# A minibinder for a Fervidobacterium metal uptake regulator

The target is the Fe2+/Zn2+ uptake regulation protein from Fervidobacterium. Every structure and outcome here is computed, and none is measured.

Target sequence: MRMTRNREQVYKEIINSPVPLTAYEVSKRLKDMSLTTVYRALEYLYQTGYLKRFSLDNYTYYYSSSVHRHFFRCVECGRLFPIDECHMHDYEKYLSEHFKFKIQEHFVLFSGLCEDCHKKKS

Starting binder, 90 residues: GLTLLEEVDEALQSAKRSGLPAGDTVLWMVDVAEESPEGVSKRVVELIAEAARKHPESIAAFLEKRKAERPPKYQPIYDAVIAEIRRLAQ

The two are predicted to dock like this:
């Protein structure tokens, strides 16, 4: 499927980011593109499978479908961190066998305190 | 030429038509207010707070964090919007 230039520019910003981005954050990187145009492109890319998304604190965050990642959010400073490792295989096997689910995908977001904020609380 | 109030109202209505999340909408409206040469009226503050109405606690908390990163000249806008969000949530 061919993508428009706007969709390609928006997609490029997402895949070049190590962390998920909101429409607002993408729009700040693409100053010639309005926020609502960015948002429509992100939704198109999500609906067509190029991107995945999740909602957190009344924002929608987008990231590439082509890279399997988990995320951690610090509840104190608000930073998002990528986790490039996935150790869910054995747990998914357990769930499939015990609950008879056919698992097609998973999403993992941890919340807690990052190293910097954990040190301040200790 | 649109006034600041007209620009902020247009941003709100455009966000509603597009289904833009409330967080992105509030940041857009605050950006419009920061970039304007006009002073920020009480009615502009009320419109921005209206965009946050369904999620006042989380949006106010986000604006507090963002305020700390902004130049001092913009911080009164954040203070006014945060105060109005919290007032409406009572």
């Amino acid at each position: 499927m061919r993508m428009t230039r706007n969709r390609e520019q928006v997609y490029k910003e997402i895949i070049n980011s190590p962390v998920p981005l909101t429409a607002y954050e993408v729009s700040k990187r693409l100053k010639d593109m309005s926020l609502t145009t960015v948002y429509r492109a992100l939704e198109y890319l999500y609906q067509t499978g190029y991107l995945k998304r999740f909602s957190l604190d009344n924002y929608t965050y987008y990231y590439s479908s082509s890279v399997h990642r988990h995320f951690f959010r610090c509840v104190e400073c608000g930073r998002l961190f990528p986790i490039d490792e996935c150790h869910m295989h054995d747990y998914e096997k357990y769930l499939s066998e015990h609950f008879k689910f056919k698992i097609q995908e998973h999403f993992v977001l941890f919340s807690g305190l990052c190293e910097d904020c954990h040190k301040k609380k200790s | 030429g649109l006034t600041l109030l007209e620009e902020v109202d247009e941003a709100l209505q455009s966000a509603k038509r597009s289904g833009l999340p409330a967080g992105d909408t509030v940041l857009w409206m605050v950006d419009v207010a920061e970039e304007s040469p006009e002073g920020v009226s009480k009615r502009v503050v009320e419109l921005i707070a209206e965009a946050a109405r369904k999620h006042p606690e989380s949006i106010a908390a986000f604006l507090e964090k963002r305020k700390a990163e902004r130049p001092p000249k913009y911080q009164p806008i954040y203070d006014a919007v945060i105060a109005e969000i919290r007032r409406l949530a009572q």

The starting design lays helix 2 across the target. Its D24 and L27 rest on target Y24 and Y59, W28 covers target L35 and T36, and D31 forms a salt bridge with target K28. The preceding loop meets target Y39 and N58, while helix 4 reaches target Y24, N58 and Y59.

Each variant is compared with the parent sequence, the best design up to that point. Swaps always refer to the binder.

## The two flanks of the interface

Our model suggests that L20M + W28F enhances recognition of the target. Both positions give up target L35: M20 keeps only Y39, and F28 lies against T36 and Y39. The binder shifts, moving its P21 from target Y39 to N58 and Y59, and its D24 backbone gains a hydrogen bond to target Y39. The smaller aromatic ring may permit this seating, though the two swaps cannot be separated here. This variant becomes the parent sequence.

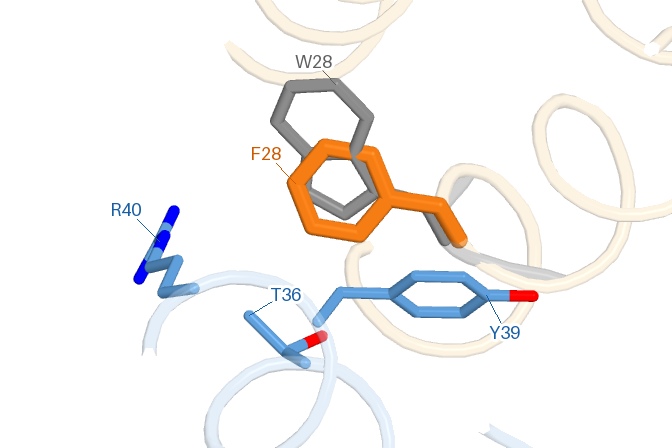
W28F beside target T36, Y39 and R40, with the old binder laid onto the new pose, the old side chain gray, the new one orange and target residues blue. Dashes in these pictures mark polar contacts in a single prediction; the text goes by what most predictions agree on, which may be fewer bonds.

Should K65W + E69G be made, recognition is predicted to deteriorate sharply. In the parent, both helix 4 residues lean on target Y24, and E69 also hydrogen-bonds to it and pairs with target K28. The variant has no reliable placement. Glycine removes the charge and tends to loosen helices, while tryptophan may crowd the tyrosine.

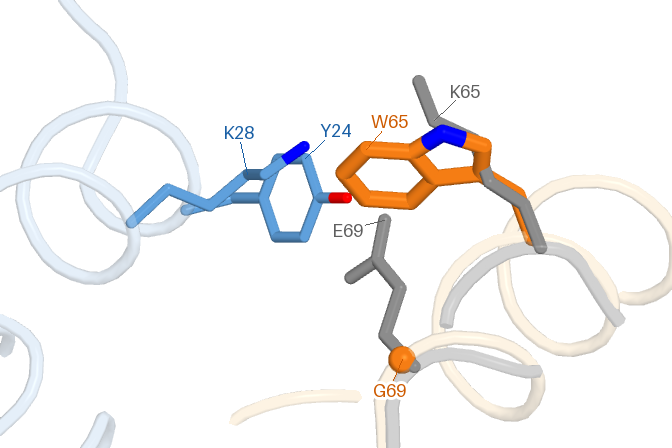
K65W + E69G laid onto the parent pose, near target Y24 and K28.

## The core of helix 2 and its neighbors

D24E + L27Y likely makes a much looser binder than the parent sequence. Binder D24 normally hydrogen-bonds to target Y39, T60 and the N58 backbone, while L27 nestles against target Y39 and Y59. The variant cannot be docked with confidence, perhaps because both side chains grow in a closely fitted spot.

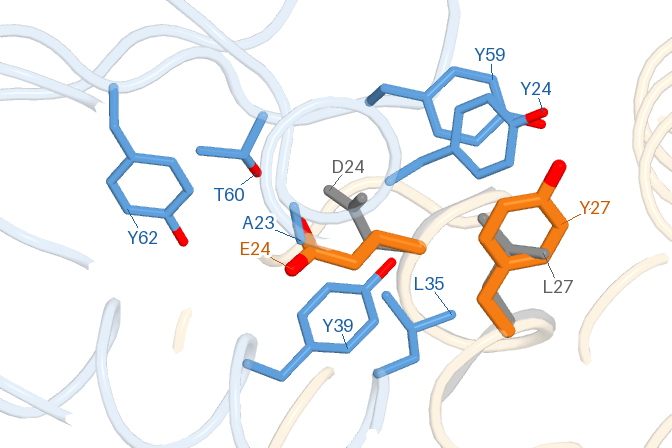
D24E + L27Y laid onto the parent pose, among target Y24, L35, Y39, Y59 and T60.

Our model suggests that L27V + E69K severely hinders recognition, and no dependable pose emerges. Valine may be too short to span target Y39 and Y59 as leucine does. Lysine, meanwhile, puts a positive charge where the parent has a salt bridge to target K28. Either could be responsible.

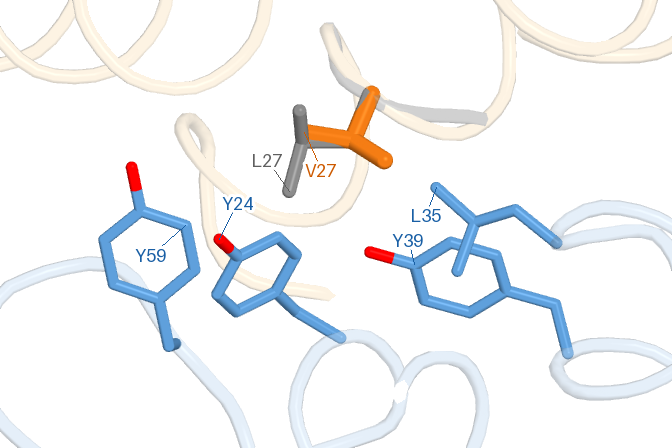
L27V laid onto the parent pose, near target Y24, L35, Y39 and Y59.

With D24E + D31V, recognition is expected to worsen greatly. Binder E24 still hydrogen-bonds to target Y39 and T60, but the pose shifts, and the backbone bonds from binder positions 23 and 24 to target N58 disappear. V31 touches target L35 but cannot reproduce aspartate's bonds to the T36 side chain and the L35 and T36 backbone. Binder E35 takes these over, apparently without making up the loss.

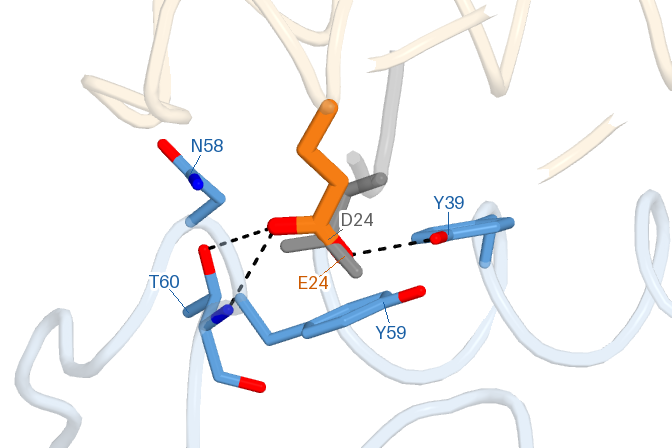
D24E with target Y39, N58, Y59 and T60.

D31E + E69L probably loosens binding considerably, and its placement is uncertain. Binder D31 accepts backbone hydrogen bonds at the start of the target helix bearing L35 and T36, a classic role for a short carboxylate. Glutamate keeps the charge but may overreach. Leucine at 69 can form neither the hydrogen bond to target Y24 nor the salt bridge to K28.

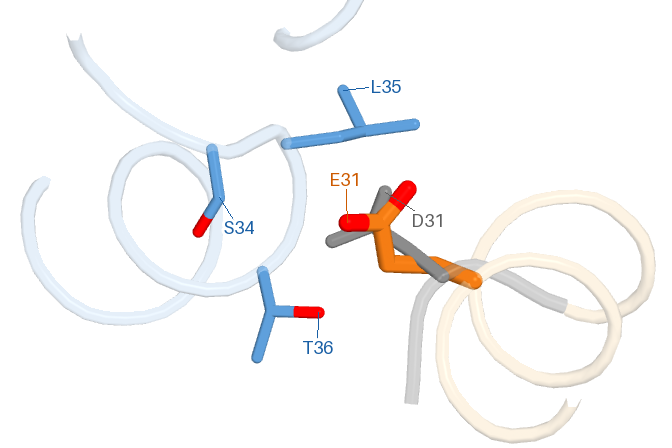
D31E with target S34, L35 and T36.

The model suggests that L27I + E35W strongly impairs recognition, leaving no trustworthy pose. Isoleucine branches closer to the backbone than leucine and may fit poorly against target Y39 and Y59. Tryptophan replaces the glutamate that hydrogen-bonds to target S34 with a bulky ring.

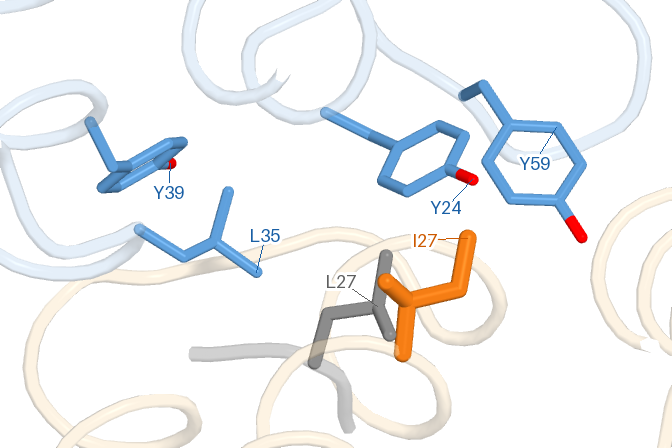
L27I with target Y24, L35, Y39 and Y59.

Should D24Y + L27M be made, predicted recognition falls steeply. The binder's position on the target is unresolved. A tyrosine ring seems ill suited to the compact polar site that aspartate fills between target Y39, N58 and T60, and flexible methionine may not reproduce leucine's packing on target Y39 and Y59.

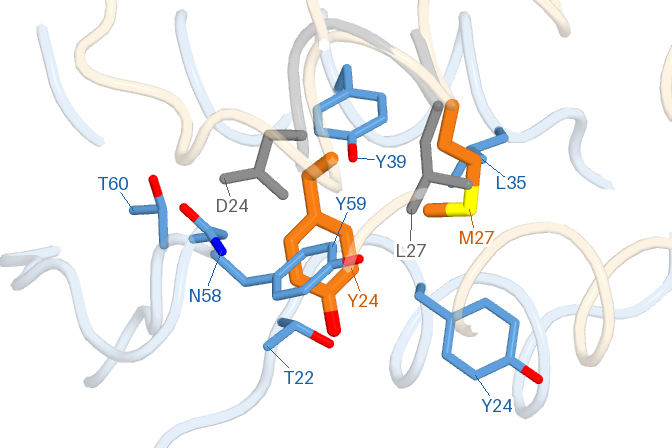
D24Y + L27M laid onto the parent pose, among target Y24, L35, Y39, N58, Y59 and T60.

## The far half of helix 2, and helix 4

E35N + R66H likely yields a far looser binder. Binder N35 loses the bond to target S34 and finds no lasting partner, while H66 keeps arginine's contact with target Y24 and adds E25. Away from the swaps, binder L27 gains target Y24, and binder D24 loses its hydrogen bonds and packing with target Y39. That central loss may matter more than the changes at the edge.

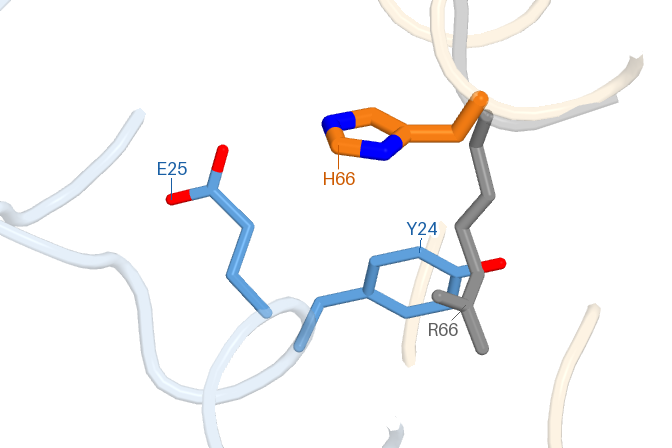
R66H near target Y24 and E25, with the old binder laid onto the new pose.

Our model suggests that L27F + V32L greatly hinders recognition. Binder F27 keeps target Y59 and reaches Y24 and L35, but leaves Y39. Position 32 only grazes target T36 with either side chain. The ring's wider reach seems a poor trade for leucine's fit against Y39, although V32L is not ruled out.

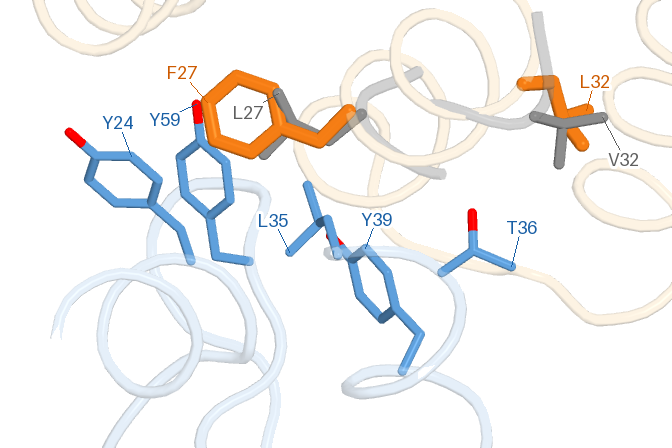
L27F + V32L with target Y24, L35, T36, Y39 and Y59.

With V32M + E35L, recognition is forecast to deteriorate badly, and no convincing pose is found. In the parent, V32 merely brushes target T36 and E35 hydrogen-bonds to target S34. Larger or greasier side chains may not suit this polar rim, but such modest contacts do not explain so large a drop.

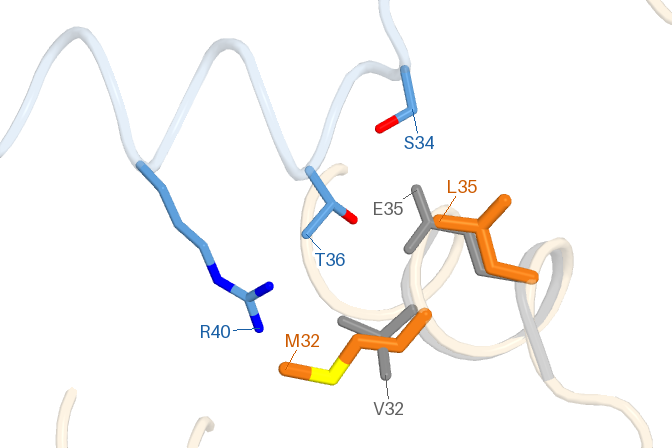
V32M + E35L laid onto the parent pose, near target S34, T36 and R40.

D31M + F62I is likely to bind much more loosely than the parent sequence, and it cannot be placed reliably. Methionine lacks the carboxylate that caps the target helix at L35 and T36. Isoleucine removes the flat ring that binder F62 sets against target Y24 and Y59. Both losses could contribute.

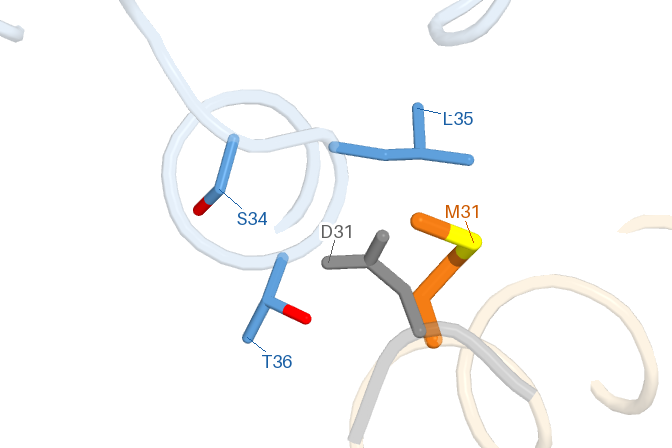
D31M with target S34, L35 and T36.

## The loop before helix 2 and its surroundings

Our model suggests that M20L + S58A enhances recognition. Binder position 20 rests on target Y39 either way, and position 58 stays at the fringe of target N58. Elsewhere, binder S18 gains a hydrogen bond to target E43 and binder L27 adds target L35, while the hydrogen bonds from binder E35 to target S34 and binder H55 to target N58 lapse. Alanine may steady helix 4, but the local contacts do not explain the gain. This variant is the new parent sequence.

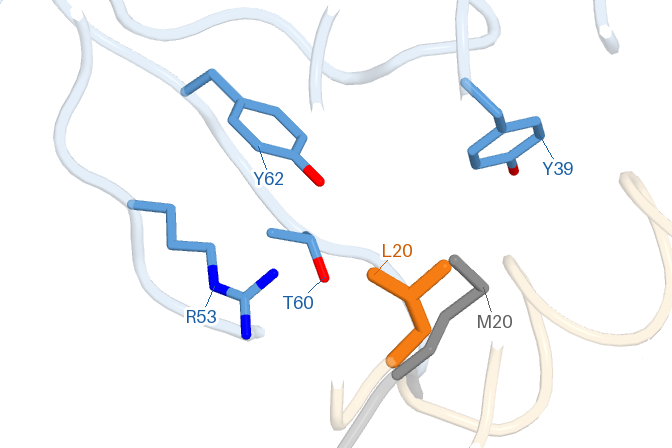
M20L with target Y39, R53, T60 and Y62.

Should L20K + L27I be made, recognition is expected to decline sharply. Binder K20 keeps its packing on target Y39 and adds a hydrogen bond, but I27 holds only target L35 and Y59. The binder's D24 backbone also releases Y39, and its S18 lets go of target E43 and R53. The new bond seems too little to offset this loosening.

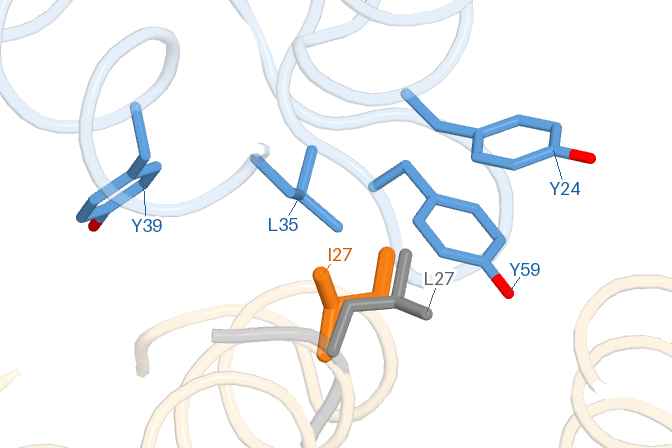
L27I with target Y24, L35, Y39 and Y59.

D24E + D31A likely makes a far looser binder. Much as in D24E + D31V, binder E24 retains target Y39 and T60, but the backbone pairing with target N58 goes. A31 only touches target L35, and binder E35 again steps in with bonds to L35 and T36. The repetition suggests that longer or more distant glutamates substitute poorly for these aspartates.

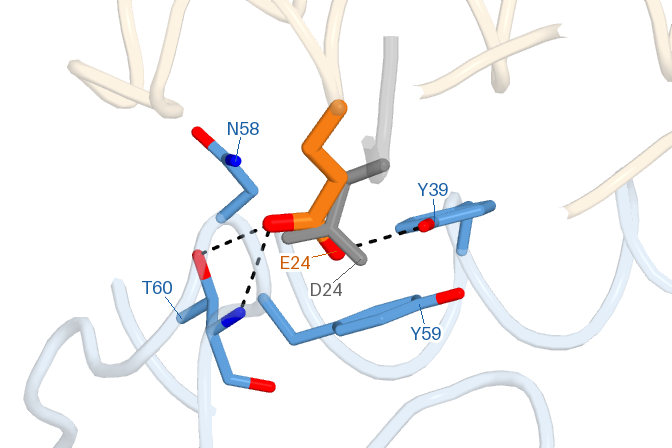
D24E with target Y39, N58, Y59 and T60.

The model suggests that L20I + L27Q strongly hinders recognition. Binder I20 spreads over target L35, T36 and Y39, while polar Q27 leaves L35 and Y39 to lie on target Y24 and Y59. The pose slides toward the starting arrangement, with binder G19 and P21 back on target Y39, and binder S18 trades target E43 and R53 for R40. Losing leucine's hydrophobic fit at 27 plausibly contributes.

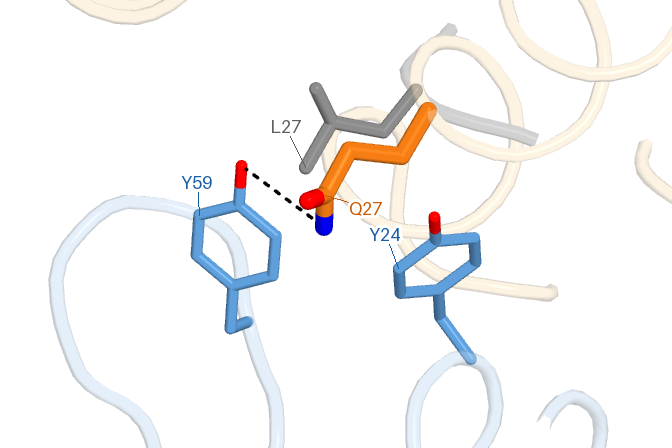
L27Q near target Y24 and Y59, with the old binder laid onto the new pose.

## What the target wants

The best design is the M20L + S58A variant. It has a confidently modelled interface and is predicted to bind far better than the start. Because position 20 returns to leucine, its net change is just W28F + S58A.

Final binder: GLTLLEEVDEALQSAKRSGLPAGDTVLFMVDVAEESPEGVSKRVVELIAEAARKHPEAIAAFLEKRKAERPPKYQPIYDAVIAEIRRLAQ

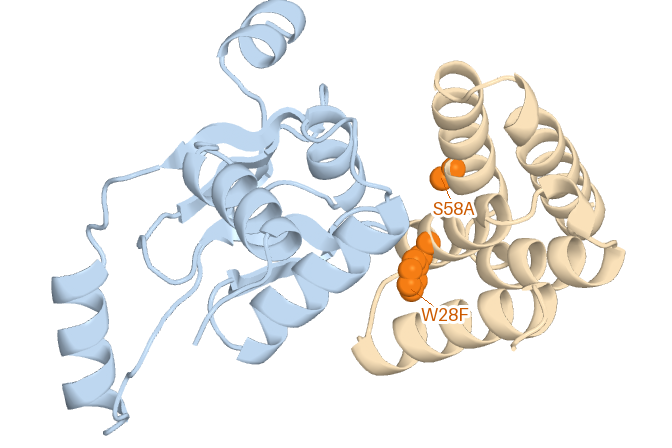
The final complex, with the target pale blue, the binder pale orange and side chains that differ from the start as orange spheres.

The predictions favor a binder centered on target Y39 and Y59. Binder D24 supplies a short carboxylate for target Y39 and T60, while the binder backbone at 23 and 24 pairs with target N58. Binder L27 provides a medium-sized hydrophobe against target L35, Y39 and Y59, with F28 and L20 also covering Y39. A second short carboxylate, binder D31, caps the target helix at L35 and T36.

On one flank, binder S18 offers small polar contacts to target E43 and R53. On the other, the binder's aromatic F62 and long K65 and R66 side chains surround target Y24, and acidic E69 meets target K28. Alanine suffices at binder position 58.

The predictions disfavor lengthening or removing either aspartate, reshaping L27, dropping the negative charge at 69, or putting hydrophobic bulk at binder positions 32 and 35. Since all swaps come in pairs, these remain inferences about individual positions. Added contacts elsewhere do not appear to compensate when the hold on target Y39 or the N58 backbone slips.